The starting design is a 112-residue nanobody, modelled against large ribosomal subunit protein uL13 with its CDR2 lying across a helical face of the target. Every structure here is computed rather than measured, and every change in binding is a prediction of how well that variant's interface holds together.

Target sequence: MKSYLAKPQEIERKWYVIDVAGKPLGRAASQIASILRGKNKPIYTPNVDTGDYVIVLNAEKVLLTGKKADQKMFRHHTLYPGGLKEMSYKDAIAKKADFVFYEAVRRMLPSGVLGRKMIKKLKVYKGEEHNNEAQKPEVLELKY

Starting nanobody: EVQLVESGGGLVQAGGSLRLSCVASGIDVEDYELAWYRQPPGNERDWVATILEQYIIDADSVKGRFTVSRDNAKNTLYLQMNSLEPEDTATYYCWDEDNKIWGQGTLVTVSS

Backbone model:
């Protein structure tokens, strides 16, 4: 008996709410990227987005470990002389934690069209409040 | 090939408003990390604002006066500039952070 293959749009996707307060930025971003990619799902296929949606709360309270606290720079580079823009990760989190966290996860996804589809399933909020209640998201605790 | 084409620059009096456009080809503006920069005469190119999906971060020097937006149907990035001051005089550039591509620039002159 030959089974048919499910089309990408027939993939059942969950919504998760994840509180990252006190969690190391890199570890949190890595686990969230894995959920967005769907790597542990039975139907995982490299060219198909099988991942789930993720809502991140408390990005402003994410933990910076090691040299990222004061030394590692969050940069916006330009190709022109004198255009380099730098600030510490500490300062970047203070200014726009949601942007910084979103970007950290984005860098861990494939760079092509598929990765850009995956990242659209991520919503990042600075604080405890989100506006996705209609999606009835399931609370998920990250492993430390 | 990725191309970014700015337009909408010109001469405006202090206190006025101007809307810049950056029409993209070869990418979809909704999917890419895009930014506005400006280069005042005789000075370095300074960052103005960046948009990535729904997330916007802007420079303190323009906060509250400039608004970044996009129109996905027209594949265009916008910079709405209000309460313009002579210090805002510069060539304004659109930047694609993912592909590392600049536009040609559009000149904004703010007179007193």

Numbering runs sequentially along each chain, with no antibody scheme. In CDR2, the nanobody's T50, L52, E53, Y55 and I57 cover a patch around the target's F99 and Y102. Acidic residues surround this core: the nanobody's E30 and D31 pair with target K120, its E33 and D98 with R106, and its D60 with K95. Farther out, its R45, W95 and W102 rest on the target loop carrying L79 and Y80.

Round 1 changes Y to P at position 55, and predicted affinity decreases. The CDR2 tyrosine lies against the target's D98, F99, Y102 and V124 and hydrogen-bonds to the V124 backbone. With proline, the nanobody cannot be placed reliably. Proline has little reach and constrains its own backbone, and either could be responsible.

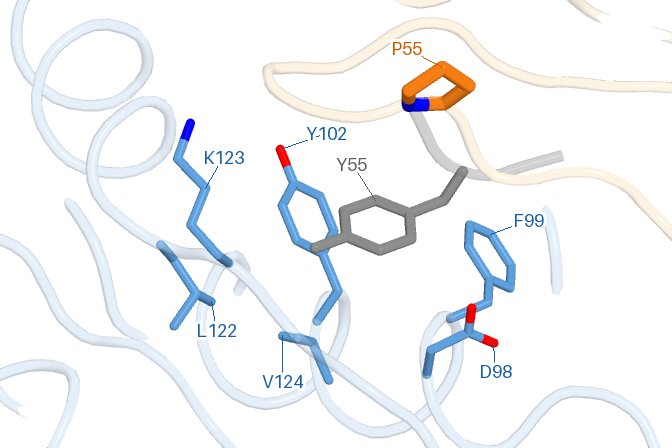
Y to P at position 55 near target D98, F99, Y102 and V124, with the old side chain gray, the new one orange and target residues blue. Dashes in these pictures mark polar contacts in a single prediction; only those that persist from model to model count as bonds in the text.

Round 2 puts R in place of Y at position 55, and the modelled interface deteriorates. Arginine is long and can donate hydrogen bonds, yet no dependable binding mode emerges. A flexible, charged chain is probably a poor substitute for a flat ring among the target's F99, Y102 and V124.

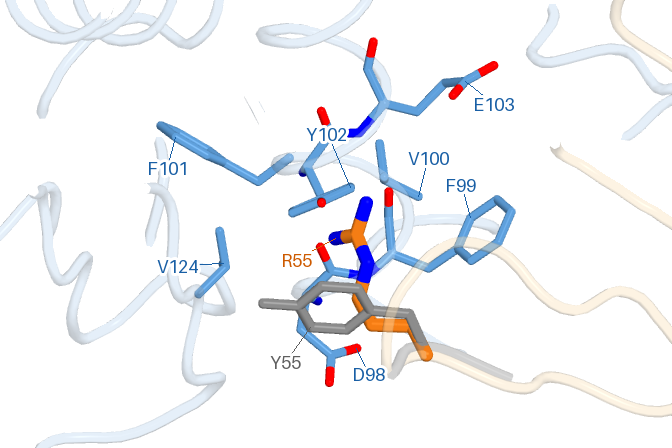
Y to R at position 55, laid onto the earlier design's pose, beside target D98, F99, Y102 and V124.

In round 3, E to D at position 33 is expected to reduce affinity. This CDR1 glutamate has mixed surroundings, forming a salt bridge with target R106 while sitting close to the like-charged E103. Aspartate leaves the docking uncertain. It may be too short to serve R106 while still bringing negative charge toward E103.

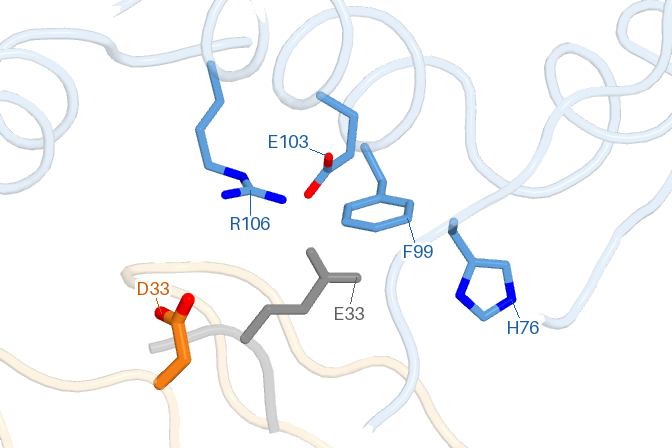
E to D at position 33, with target F99, E103 and R106.

Round 4 combines Y to F at position 32 with W to F at position 95, and the modelled interface improves. In CDR1, F32 still leans on target R116 but lacks the tyrosine's hydrogen bond to it. In CDR3, F95 gives up the tryptophan's contact with L79 and only grazes H77. Elsewhere, the nanobody's Y37 and R45 meet target L84, and its D58 gains a salt bridge with K95. The edited residues themselves lose contact, so a small resettling may explain the gain, and neither edit can be credited alone. Both carry into the running best.

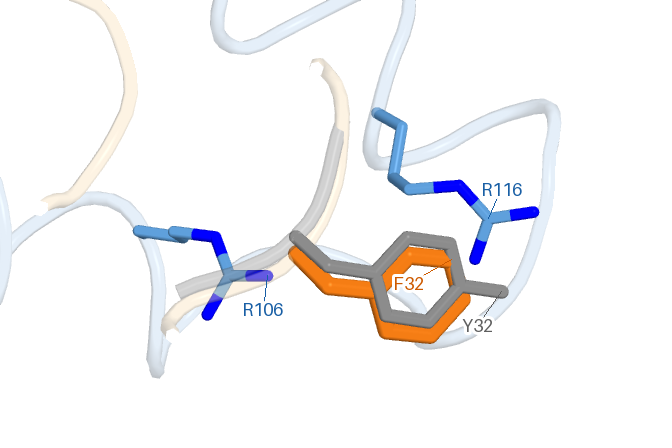
Y to F at position 32, with target R106 and R116.

Round 5 takes L to D at position 52, and predicted affinity decreases sharply. The leucine sits in the middle of the interface, against the target's F99, Y102, E103 and R106. With aspartate, the prediction no longer settles on a trustworthy arrangement. Burying a carboxylate beside aromatic rings and E103 probably costs more than R106 could repay.

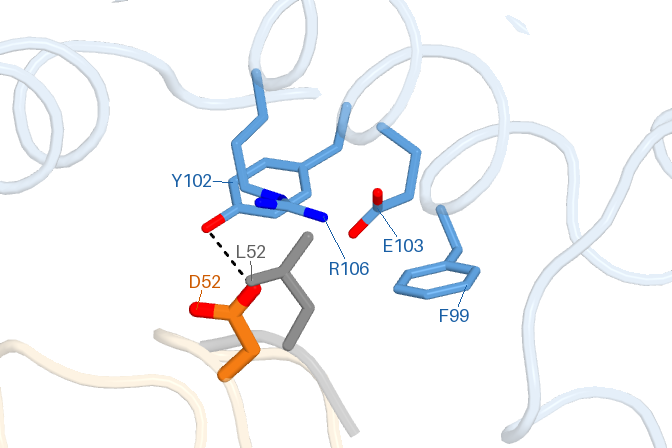
L to D at position 52, among target F99, Y102, E103 and R106.

Round 6 edits Y to F at position 55, and the modelled interface deteriorates badly, with no reliable placement of the nanobody. Only the hydroxyl has been removed. That points to the hydrogen bond with the target's V124 backbone as an important anchor, which the ring alone apparently cannot replace.

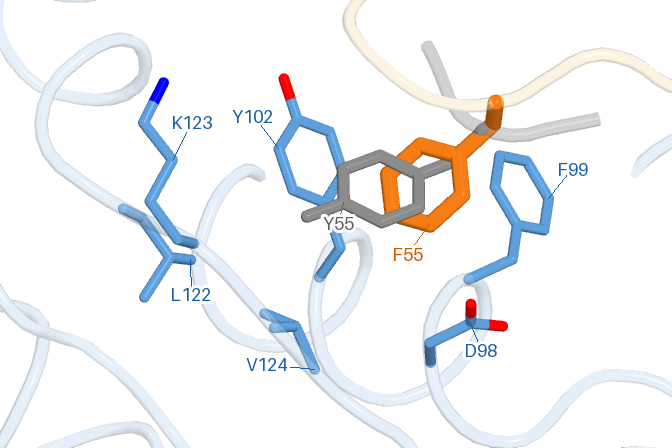
Y to F at position 55, beside target D98, F99, Y102 and V124.

With E to K at position 33 in round 7, predicted affinity increases. In the running best, the glutamate bridges to target R75 and R106 but presses against E103. Lysine keeps that contact with E103 and turns the repulsion into a salt bridge. The nanobody's E44 also reaches target G83. Several things are lost: both arginine pairings at position 33, the nanobody's E97 bridge to R75, its D31 backbone hydrogen bond to R106 and its R45 contact with L84. Matching the charge of E103 seems to outweigh them all, and K33 joins the running best.

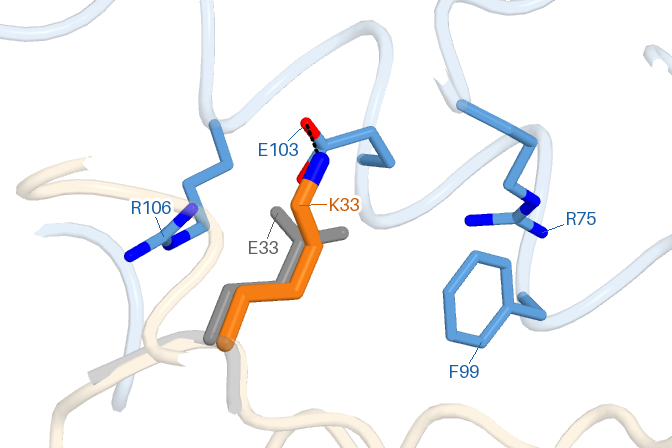
E to K at position 33, with target R75, F99, E103 and R106.

Round 8, E to A at position 53, is expected to enhance affinity. This CDR2 glutamate rests on target Y102 and forms a salt bridge with K120, and alanine keeps only the Y102 contact. The contacts do not explain the gain, although K120 already has the nanobody's E30 and D31 as partners, so another acid may be surplus. A53 is carried forward.

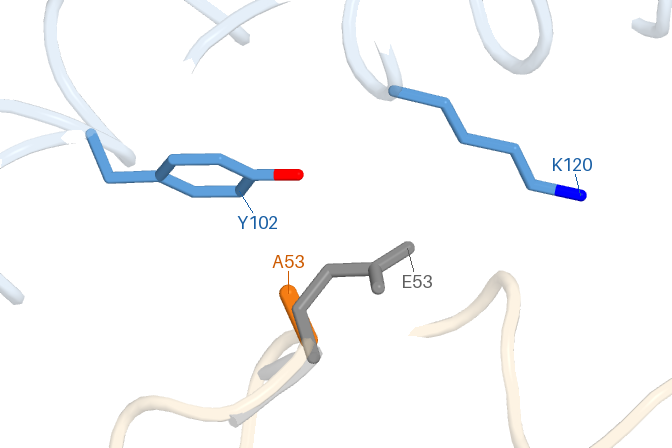
E to A at position 53, with target Y102 and K120.

Round 9 pairs Y to K at position 55 with I to W at position 57, and predicted affinity decreases steeply. The tyrosine's ring and hydroxyl are gone, and a bulky indole replaces the isoleucine that fits against target K95, K96 and F99. The complex cannot be modelled with confidence. Given the earlier rounds, losing Y55 could be enough, so this says little about tryptophan at 57.

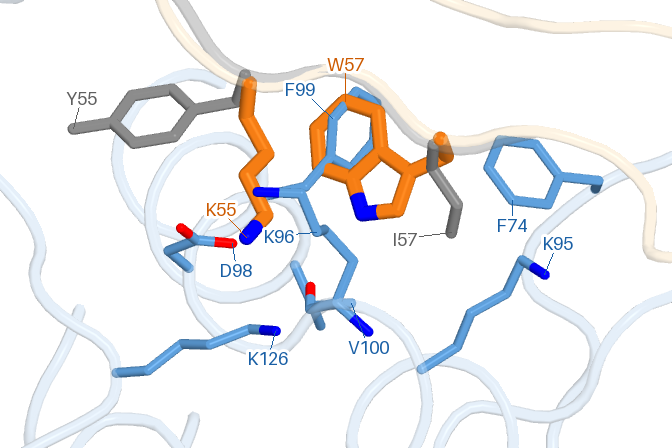
Y to K at position 55 and I to W at position 57, laid onto the earlier design's pose, near target K95, K96, D98 and F99.

In round 10 the edit is L to R at position 52, and the modelled interface deteriorates severely. Arginine keeps the contact with target Y102 and forms a salt bridge with E103, but it loses F99 and brings positive charge close to R106. The nanobody's K33 no longer lies snugly against E103, and its D98 loses the bridge to R106. Both charges have now fared badly here, suggesting that the site needs a nonpolar side chain.

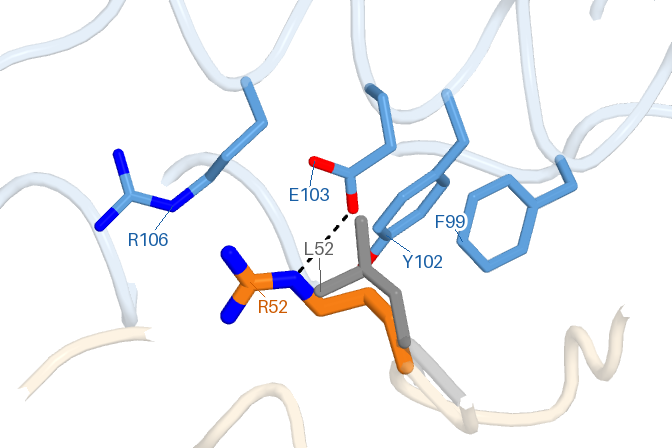
L to R at position 52, among target F99, Y102, E103 and R106.

Round 11 changes K to Y at position 33 and is expected to reduce affinity. The tyrosine touches more of the target, spreading over F99, E103 and R106, but it cannot form the salt bridge with E103. The extra surface appears to be worth less than the charge pair.

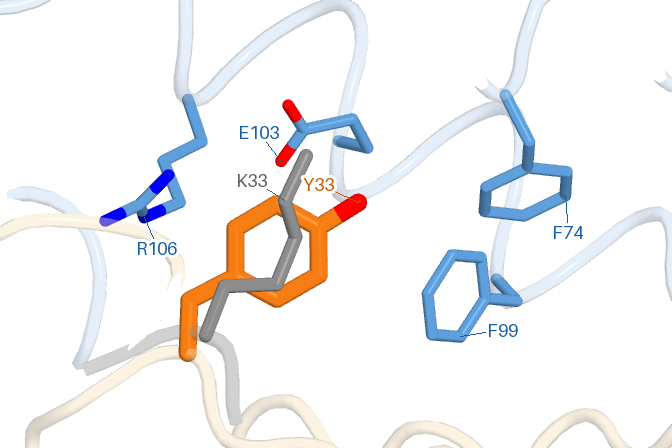
K to Y at position 33, with target F74, F99, E103 and R106.

Round 12 brings D to G at position 31 and A to L at position 53, and predicted affinity decreases by a wide margin. The CDR1 aspartate pairs with target R116 and K120, which glycine cannot do, while leucine adds bulk where alanine meets Y102. Where the nanobody sits becomes unclear. Lost charge, a looser loop or crowding could each contribute, and the two edits cannot be separated.

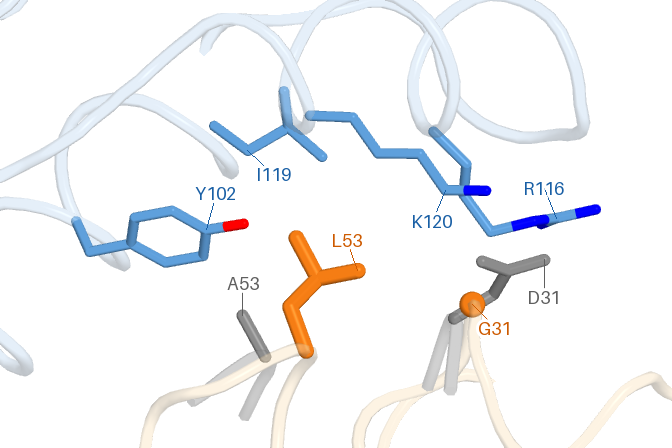
D to G at position 31 and A to L at position 53, with target Y102, R116 and K120.

Round 13 makes the edit Y to G at position 55, and the modelled interface deteriorates. Glycine only brushes target F99. The nanobody's neighbouring Q54 steps in, lying against Y102 and taking over the hydrogen bond to the V124 backbone, while its E30 loses K120 and its A53 loses Y102. This partial rescue may be why removing the whole side chain costs less than removing just the hydroxyl did, though those edits were made on different backgrounds.

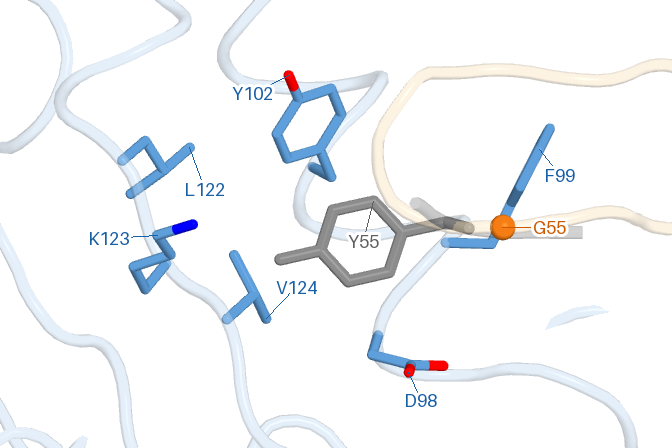
Y to G at position 55, beside target D98, F99, Y102 and V124.

After L to I at position 52 in round 14, predicted affinity is essentially unchanged. Isoleucine keeps the contacts with target F99, Y102 and R106 and drops the one with E103. Nonpolar bulk of about this size seems to matter more than its exact branching. The running best keeps leucine.

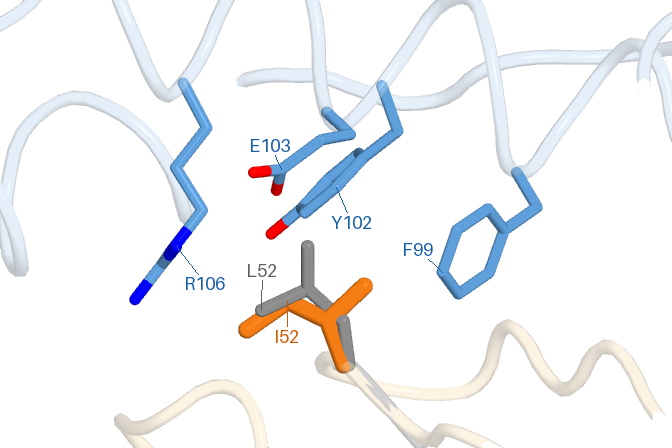
L to I at position 52, among target F99, Y102, E103 and R106.

Round 15 swaps K for W at position 33, and predicted affinity decreases. The indole reaches target F74, F99 and E103, but the salt bridge disappears and the nanobody's Y55 no longer sits against V124. As with tyrosine, a broader aromatic contact does not appear to make up for the missing positive charge.

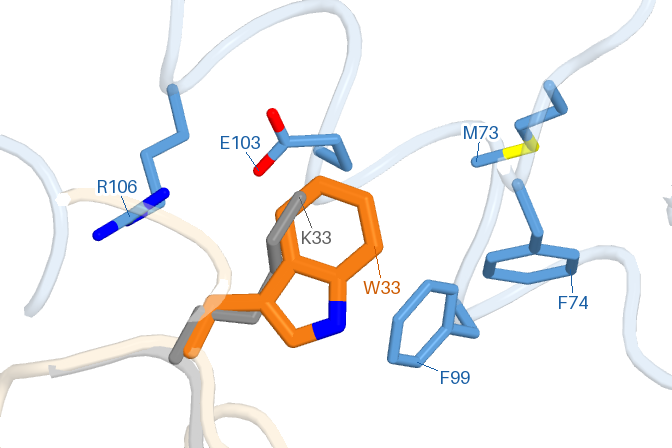
K to W at position 33, with target F74, F99, E103 and R106.

Round 16 combines D to Y at position 31 with D to K at position 58, which is expected to reduce affinity. Y31 lies along target R106, R116 and I119 but forfeits the salt bridges to R116 and K120. In CDR2, K58 keeps the backbone hydrogen bond to target K95, and the nanobody as a whole shifts. The lost bridges are a plausible cause, though neither edit is tested alone.

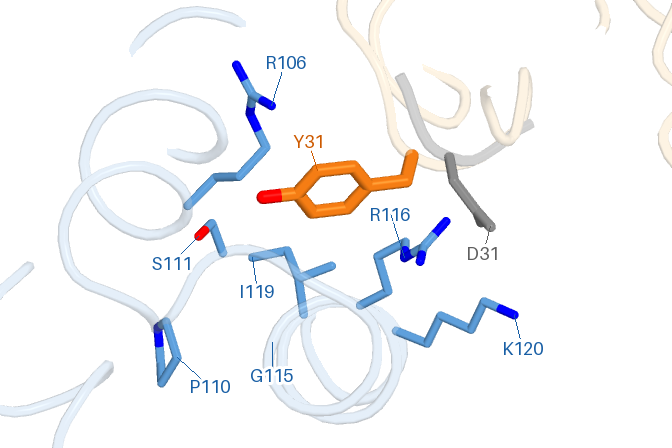
D to Y at position 31, with target R106, R116, I119 and K120.

The best design overall is the one from round 8, carrying Y to F at position 32, E to K at 33, E to A at 53 and W to F at 95. Its predicted affinity is far higher than the starting design's, although the interface is modelled with only moderate confidence.

Final nanobody: EVQLVESGGGLVQAGGSLRLSCVASGIDVEDFKLAWYRQPPGNERDWVATILAQYIIDADSVKGRFTVSRDNAKNTLYLQMNSLEPEDTATYYCFDEDNKIWGQGTLVTVSS

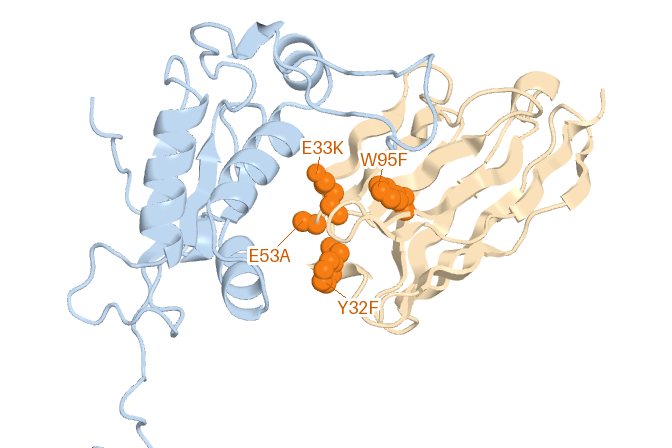
The final complex, with the target pale blue, the nanobody pale orange and the side chains that differ from the start as orange spheres.

Against this target, the predictions favor a nonpolar core over F99 and Y102, with matched charges around it. On the nanobody, position 52 wants leucine or isoleucine, and position 55 wants tyrosine, probably because it both covers that patch and bonds to the V124 backbone. Position 33 does best with lysine facing the target's E103, and position 53 does better with alanine than glutamate. The nanobody's acidic E30, D31, D60 and D98 meet the target's K120, R116, K95 and R106 and look worth keeping, as does I57, although none is changed on its own. Phenylalanines at 32 and 95 are supported only as a pair. The predictions argue against a charge at 52, against even a conservative replacement of Y55, and against an acid or a large aromatic at 33.